The starting design was a 121-residue nanobody set against PheA, the bifunctional chorismate mutase/prephenate dehydratase of Buchnera aphidicola subsp. Baizongia pistaciae. Every structure and effect described here was computed, by predicting the complex and assessing its interface, and none was measured.

The target: MTLKNALLAFRNAINILDKNLINLLAKRKQLSLNIAHTKVKNNYPVRDIEREQMLLKNLTILGEKHFLNKKYIESLFSIILEDSVLTQKKWIKKYNLNKYKLEKISFLGSFGSYSHLAAQKYAKKHSKILTDKIYKNFSDVITSVEQQQSTYAILPIENQSSGLIIEVYKLLQKTPLFIIGNIYIHANHCLLAKKYTPILKIQKIYSHIQPFKQCSKFISLFPNWKLSNTTSTSEAIQHVAKENDNTIAALGNESYGELNKLEVIAKNISNKRNNITQFIILAQKKTYITNKKTHLKTIILISKKNENCEKIIRNILHKNKITLLKLKYYVTSKVLLEKIFFIEIENIYCIKHILKQFTIEIKCIKILGCF

The starting nanobody: QVQLVESGGGVVQPGRSLRLSCAASGFTFDDYSMGWYRQAPGKQRELVASIRSEGDLTDYAFSVKGRFTISRDNSKNTMYLQMNSLKPEDTAVYYCAGGYSFGDEGYFDVWGQGTQVTVSS

Predicted starting complex, target first:
Amino acid sequence: MTLKNALLAFRNAINILDKNLINLLAKRKQLSLNIAHTKVKNNYPVRDIEREQMLLKNLTILGEKHFLNKKYIESLFSIILEDSVLTQKKWIKKYNLNKYKLEKISFLGSFGSYSHLAAQKYAKKHSKILTDKIYKNFSDVITSVEQQQSTYAILPIENQSSGLIIEVYKLLQKTPLFIIGNIYIHANHCLLAKKYTPILKIQKIYSHIQPFKQCSKFISLFPNWKLSNTTSTSEAIQHVAKENDNTIAALGNESYGELNKLEVIAKNISNKRNNITQFIILAQKKTYITNKKTHLKTIILISKKNENCEKIIRNILHKNKITLLKLKYYVTSKVLLEKIFFIEIENIYCIKHILKQFTIEIKCIKILGCF
Amino acid sequence: QVQLVESGGGVVQPGRSLRLSCAASGFTFDDYSMGWYRQAPGKQRELVASIRSEGDLTDYAFSVKGRFTISRDNSKNTMYLQMNSLKPEDTAVYYCAGGYSFGDEGYFDVWGQGTQVTVSS
Repeated sequence: MTLKNALLAFRNAINILDKNLINLLAKRKQLSLNIAHTKVKNNYPVRDIEREQMLLKNLTILGEKHFLNKKYIESLFSIILEDSVLTQKKWIKKYNLNKYKLEKISFLGSFGSYSHLAAQKYAKKHSKILTDKIYKNFSDVITSVEQQQSTYAILPIENQSSGLIIEVYKLLQKTPLFIIGNIYIHANHCLLAKKYTPILKIQKIYSHIQPFKQCSKFISLFPNWKLSNTTSTSEAIQHVAKENDNTIAALGNESYGELNKLEVIAKNISNKRNNITQFIILAQKKTYITNKKTHLKTIILISKKNENCEKIIRNILHKNKITLLKLKYYVTSKVLLEKIFFIEIENIYCIKHILKQFTIEIKCIKILGCF
Repeated sequence: QVQLVESGGGVVQPGRSLRLSCAASGFTFDDYSMGWYRQAPGKQRELVASIRSEGDLTDYAFSVKGRFTISRDNSKNTMYLQMNSLKPEDTAVYYCAGGYSFGDEGYFDVWGQGTQVTVSS
């Protein structure tokens, strides 16, 4: 290995570590938002000097065990802690402005579904208290916002195991509502049961067909388990929580299990990792874009018959130096070879120019949202 | 009027086959995921199989995988369940359901009245 090749290898390794550090900082910031929510509910102050000092002390001790300079760790985590305090104060300020609004969010599902978790995550992210409105189909969810019965709708558009949720995409073509945001929910299946349930005492497992499929390797370790299929994982969790039975368990989400006072018997039991569902938020009004927002996402629907529409889309974006974040499509007619494209682009204030180029070369364009 | 009507149930001997049909009317069948549920006496209703609106993705309960086959004919607004190698534990009322299925979640808001399947000698 030449000296130049060794240096390149080390720089690539550092780049990977830096990406992981940024990801951890982002996760830590998200927890600060959760802490702010808890502090508001219990009337705790944002700043806790004793806690902050104890945390810094513990982190410097940990850092020294890993041969990191004490002053370096103190400076680093002082910056991180001040950012956490500022994040919490900002969240609480927005919460106090919003707490008297009676806003509703509509979704398909049940109490404890991933749609419900996505609605809760959206509310927390935006310092809101929202009233949940549950509907039996996607059309009614969208209609509730169109008729101003609710302020927001939240709908899934893609799942890593199921792909595109075509039924929602069909509705997006017809609705005048705007996409104002995204929420991602990670489906990480756990075995959940009543407190103090030994795994060897379990006889019957409740869940949806998909978690049974996704956890099949783990389930095969217990060939005597009987599997009962439910309509959703949230239904399974609710059933186990309701019954006074130490021989049953559910496969489902850890957070919803905790909400229903169930104990996690096993974690990380999926055959594969990263089962993520993407949700969109719909509203009547466009996102209010401040002058200081720099990395806007624009979602565009394009429909066209025939040929190289994808190449045309990619060419227009490339000529205008616009980053393509996502390109998805579904076939509306196999006979006519018709496709509907949903594209997500990163755009900085030049949307009018791009729309003119799309209109000249592609006749059916709808802006679904910019946020 | 939204409606799902099941047919093809009956009494059969173990090891034999039945084919269930579900005729749909009053809605755009092509836009719905479909599922078969069953409920034995004294037990909870359970999902047996599901099929996506395009027919391109099917899922089966472990207890029926390899024996049952779900299919749909969107031109006839009909869903089918071919049940082979029937066992006494398959005895139940079978329900056709329409709705949405994605990832580990299914939501079915249209239901049939059910058809009895009895497997006994």

With each chain numbered sequentially, the binder's CDR3 loop laid Y100 and F102 on a largely hydrophobic target patch formed by L108, F138, P156 and I165. From CDR2, R52 reached the backbone of a nearby target loop, and from CDR1, D31 paired with target K170. The framework also leaned on the target, around I209 and T231. Each step made swaps in the best design so far, the parent sequence.

Step 1 made R52->Y/D59->N in CDR2. R52 had hydrogen-bonded to the backbone of target S162 and L164, while D59 had touched target I209 and Q210 and formed a salt bridge with K213. The modelled interaction got weaker. The variant could not be placed reliably, so the loss of those polar contacts is only a plausible cause.

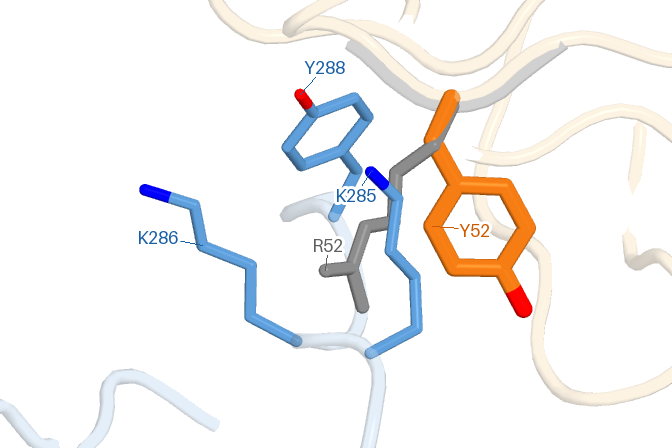
R52->Y with target K285, K286 and Y288, the old binder overlaid on the new pose, showing the old side chain in gray, the new in orange and the target's residues in blue. Here and below, any dashes link polar atoms that lie close in one sampled model; the text follows the consensus of the predictions, so the two can differ.

Step 2 tried F102->M/D109->T in CDR3. F102 had rested on target F138, P156 and I165, and D109 had touched target K136 and hydrogen-bonded to N137. By the model, this variant was less likely to bind. No dependable pose emerged. A flexible methionine may suit the patch less well than a ring, though either swap could have been responsible.

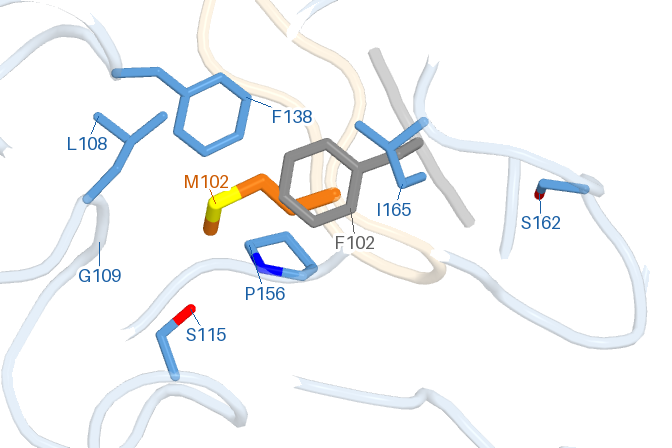
F102->M among target residues including L108, F138, P156 and I165.

Step 3, Y100->W/F102->L, changed both rings on that patch, where Y100 had contacted target L108, N137, F138 and E167. The predicted interaction weakened, and the binder's position was uncertain. Tryptophan may have crowded one site, or leucine underfilled the other.

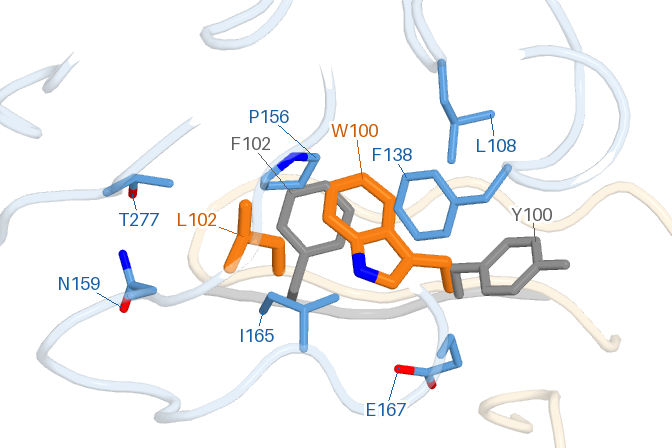
Y100->W/F102->L with target L108, F138, P156, I165 and E167.

Step 4 brought F102->W/G106->Y to CDR3. F102 had sat on the hydrophobic patch, and G106 had shared a backbone hydrogen bond with target T231. The model made this design more likely to bind, and it became the parent sequence. W102 kept the phenylalanine's partners and added target L108, while Y106 traded the T231 bond for packing against target H208 and Q210. Larger aromatics probably buried more surface, although their separate contributions are unknown.

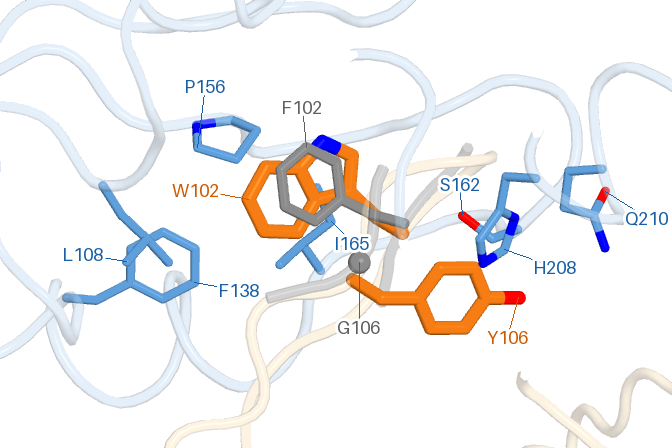
F102->W/G106->Y with target L108, F138, P156, I165, H208 and Q210.

Step 5 was a single CDR3 swap, E105->W. The glutamate had lain against target Y114 and hydrogen-bonded to its backbone. The modelled interaction got much weaker. With no trustworthy pose to inspect, one can only guess that a bulky ring here disrupted the seating of the loop.

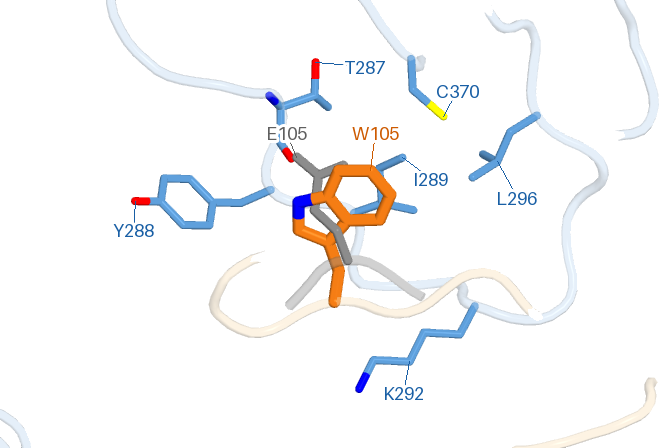
E105->W with target Y288, I289, K292 and L296, the old binder overlaid on the new pose.

Step 6 put G98->R at the base of CDR3, where glycine had made no lasting contact with the target. By the model, the result was far more likely to bind, and the swap was carried forward. R98 itself only grazed target N137, too little to explain the gain. Elsewhere, the backbones of binder D30 and S53 gained hydrogen bonds to target K170 and E167 respectively, and binder D31 moved its salt bridge from target K170 to K174. The arginine may have acted indirectly, by influencing how the loops sat.

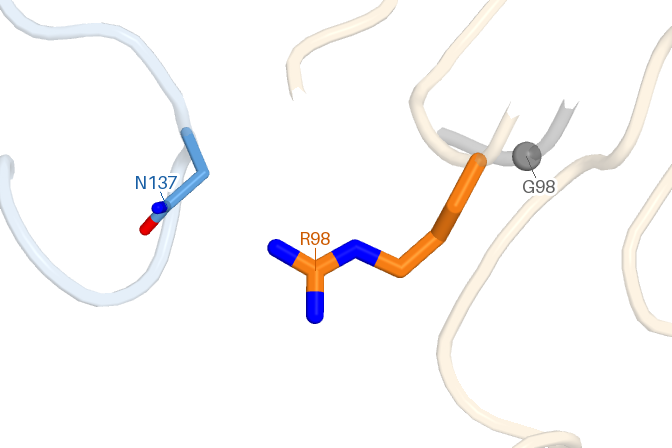
G98->R beside target N137.

Step 7 tested D56->V at a CDR2 position that had just brushed target I166. Predicted binding stayed about the same, so the parent sequence was kept. Valine found no consistent partner. Binder R52 lost its bonds to the target backbone while the framework gained contacts with target T231, changes that may have offset each other.

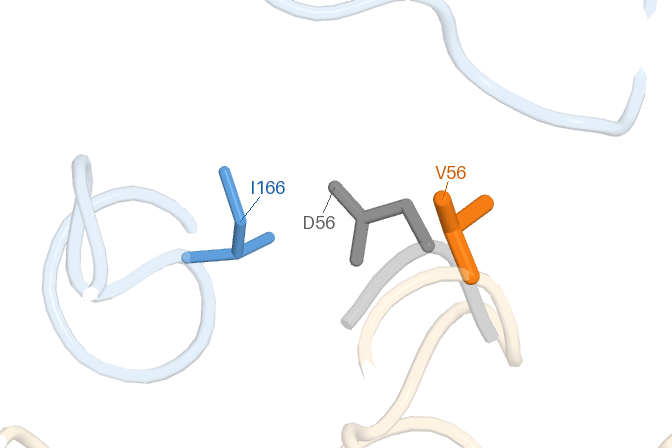
D56->V beside target I166.

Step 8, Y107->S, replaced a CDR3 ring that had covered target L108 and G109. The computed interaction got weaker. Serine still reached L108 but no longer G109, which suggests that this stretch of target favors a broad side chain. Several polar contacts in CDR1 and CDR2 also rearranged.

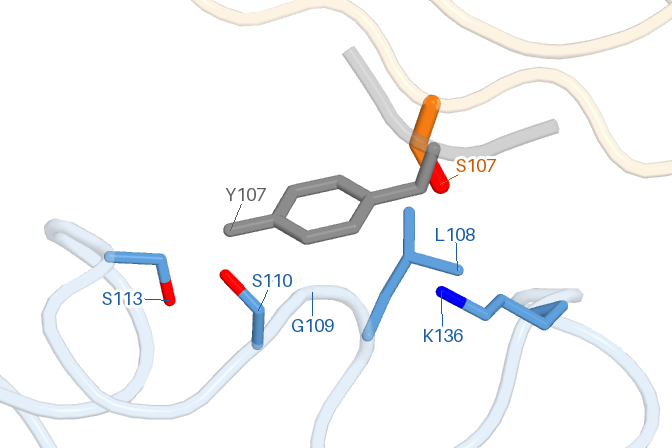
Y107->S with target L108, G109, S110, S113 and K136.

Step 9 combined G103->R/E105->I in CDR3. The backbone of G103 had hydrogen-bonded to target S162, and E105 had leaned on target Y114. The model found the variant far less likely to bind and could not settle on a placement. Glycine permits tight turns that arginine might not tolerate, but removing the glutamate could have mattered as well.

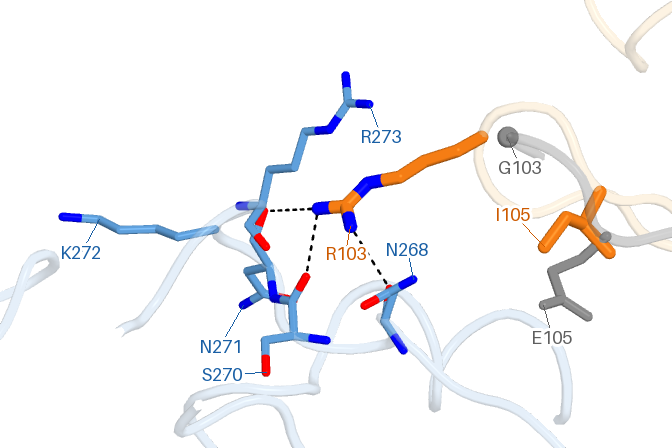
G103->R/E105->I with target N268, S270, N271, K272 and R273, the old binder overlaid on the new pose.

Step 10 made L57->F/Y107->W. In CDR2, L57 had touched target S162, while Y107 had lain over target L108 and G109. The modelled interaction got slightly stronger, and both swaps joined the parent sequence. In a shifted pose, F57 stayed on S162, and W107 spread beyond the tyrosine's footprint to target S110, S113 and Q210, while binder W102 let go of target L108. The wider ring at 107 is a reasonable explanation, but neither swap was tested alone.

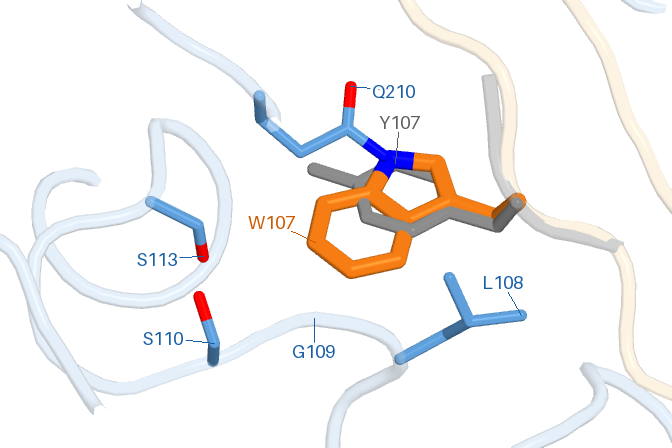
Y107->W with target L108, G109, S110, S113 and Q210, the old binder overlaid on the new pose.

Step 11 tried W102->I/E105->S. W102 had nestled against target F138, P156, N159 and I165, whereas E105 by now only skimmed target Y114, Q210 and Q214. Binding became much less likely, by the model. The binder moved, with I102 touching target L108, F138 and P156 but missing N159 and I165, and S105 meeting target H208 and S232. Binder G103 also lost its bond to target S162. Isoleucine may have been too short to span the patch, though the serine could share the blame.

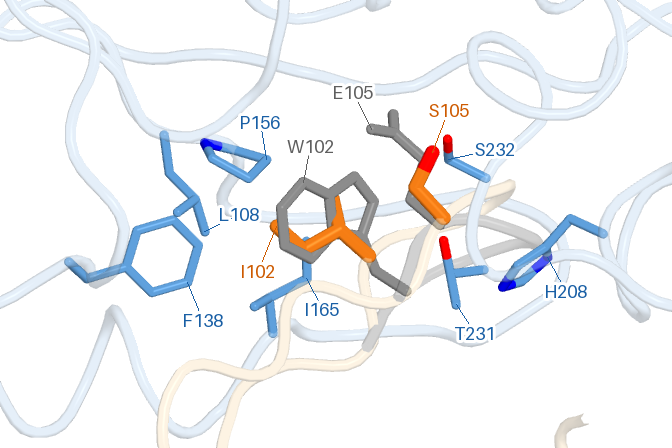
W102->I/E105->S with target L108, F138, P156, I165, H208 and S232, the old binder overlaid on the new pose.

Step 12, Y32->L/W102->M, changed the same tryptophan on the hydrophobic patch, along with a CDR1 tyrosine in faint contact with target E167. The predicted interaction weakened sharply. L32 kept that faint contact, while M102, like isoleucine, reached target L108, F138 and P156 without N159 or I165. The pose changed, and binder S53 lost its hydrogen bonds to target E167. The pattern suggests that position 102 needs a large, rigid ring, although it was never changed on its own.

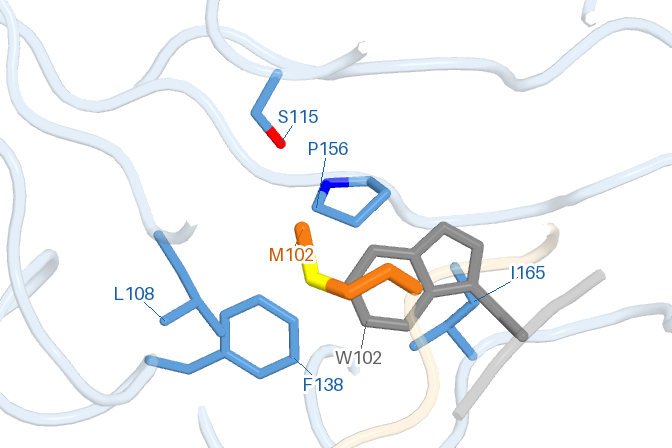
W102->M with target L108, S115, F138, P156 and I165, the old binder overlaid on the new pose.

Step 13 made D31->R/R52->K. D31 had formed a salt bridge with target K174, and R52 had held the backbone of target S162 and L164 while pairing with E167. The modelled interaction got weaker. R31 merely brushed target E167, K170 and L171, and K52 kept the backbone bonds but not the salt bridge. A positive charge near the target's lysines was probably unfavorable, and lysine lacks the forked head that helps arginine serve several partners at once.

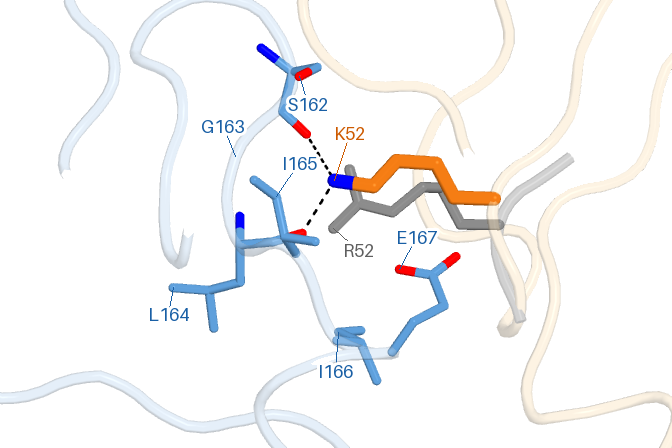
R52->K beside the target stretch from S162 to E167.

Step 14 tested R52->W/W107->Y. R52 had bridged target S162, L164 and E167, and W107 had covered target L108, G109, S110, S113 and Q210. By the model, this design was far less likely to bind. The binder repositioned, leaving W52 against S162 without the arginine's polar bonds, and Y107 on G109 alone. Tyrosine had served at 107 in earlier parent sequences, so the swap at 52 is the likelier cause, though that remains an inference.

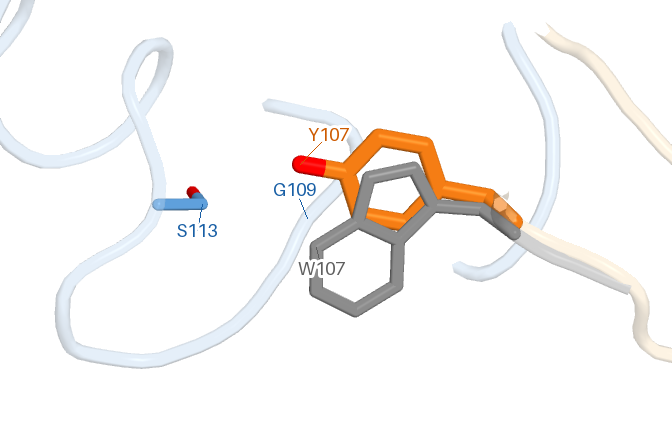
W107->Y with target G109 and S113, the old binder overlaid on the new pose.

The best design overall came from step 10 and carried L57->F/G98->R/F102->W/G106->Y/Y107->W. Its interface was predicted with confidence, and by the model it was far more likely to bind than the start.

Its sequence: QVQLVESGGGVVQPGRSLRLSCAASGFTFDDYSMGWYRQAPGKQRELVASIRSEGDFTDYAFSVKGRFTISRDNSKNTMYLQMNSLKPEDTAVYYCARGYSWGDEYWFDVWGQGTQVTVSS

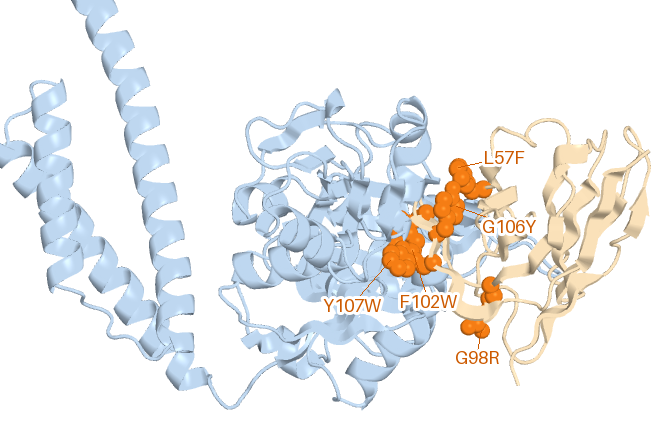
The whole final complex, with the target in pale blue, the binder in pale orange and the side chains that differ from the start as orange spheres.

Against this target, the predictions favored an aromatic CDR3. Binder Y100 and W102 covered the hydrophobic patch around target F138, W107 lay across target L108 to S110, and Y106 met target Q210. They also favored arginine at binder position 98, which gave the largest gain despite hardly touching the target. Around that core, the preferred contacts were polar: binder R52 holding the target's loop backbone and E167, serines at 33 and 53 bonding to the same glutamate, G103 bonding to target S162, and acidic D30, D31 and E54 facing target K334, K174 and K170 respectively.

The predictions argued against shrinking binder position 107 to serine or putting tryptophan at 105, where every variant without glutamate fared much worse. On the evidence of paired swaps, they also disfavored non-aromatic side chains at 102, replacing R52, and arginine at 31 or 103. Large rings suited the hydrophobic patch and its neighboring loop, while the charged side chains at 52 and 105 were best left in place.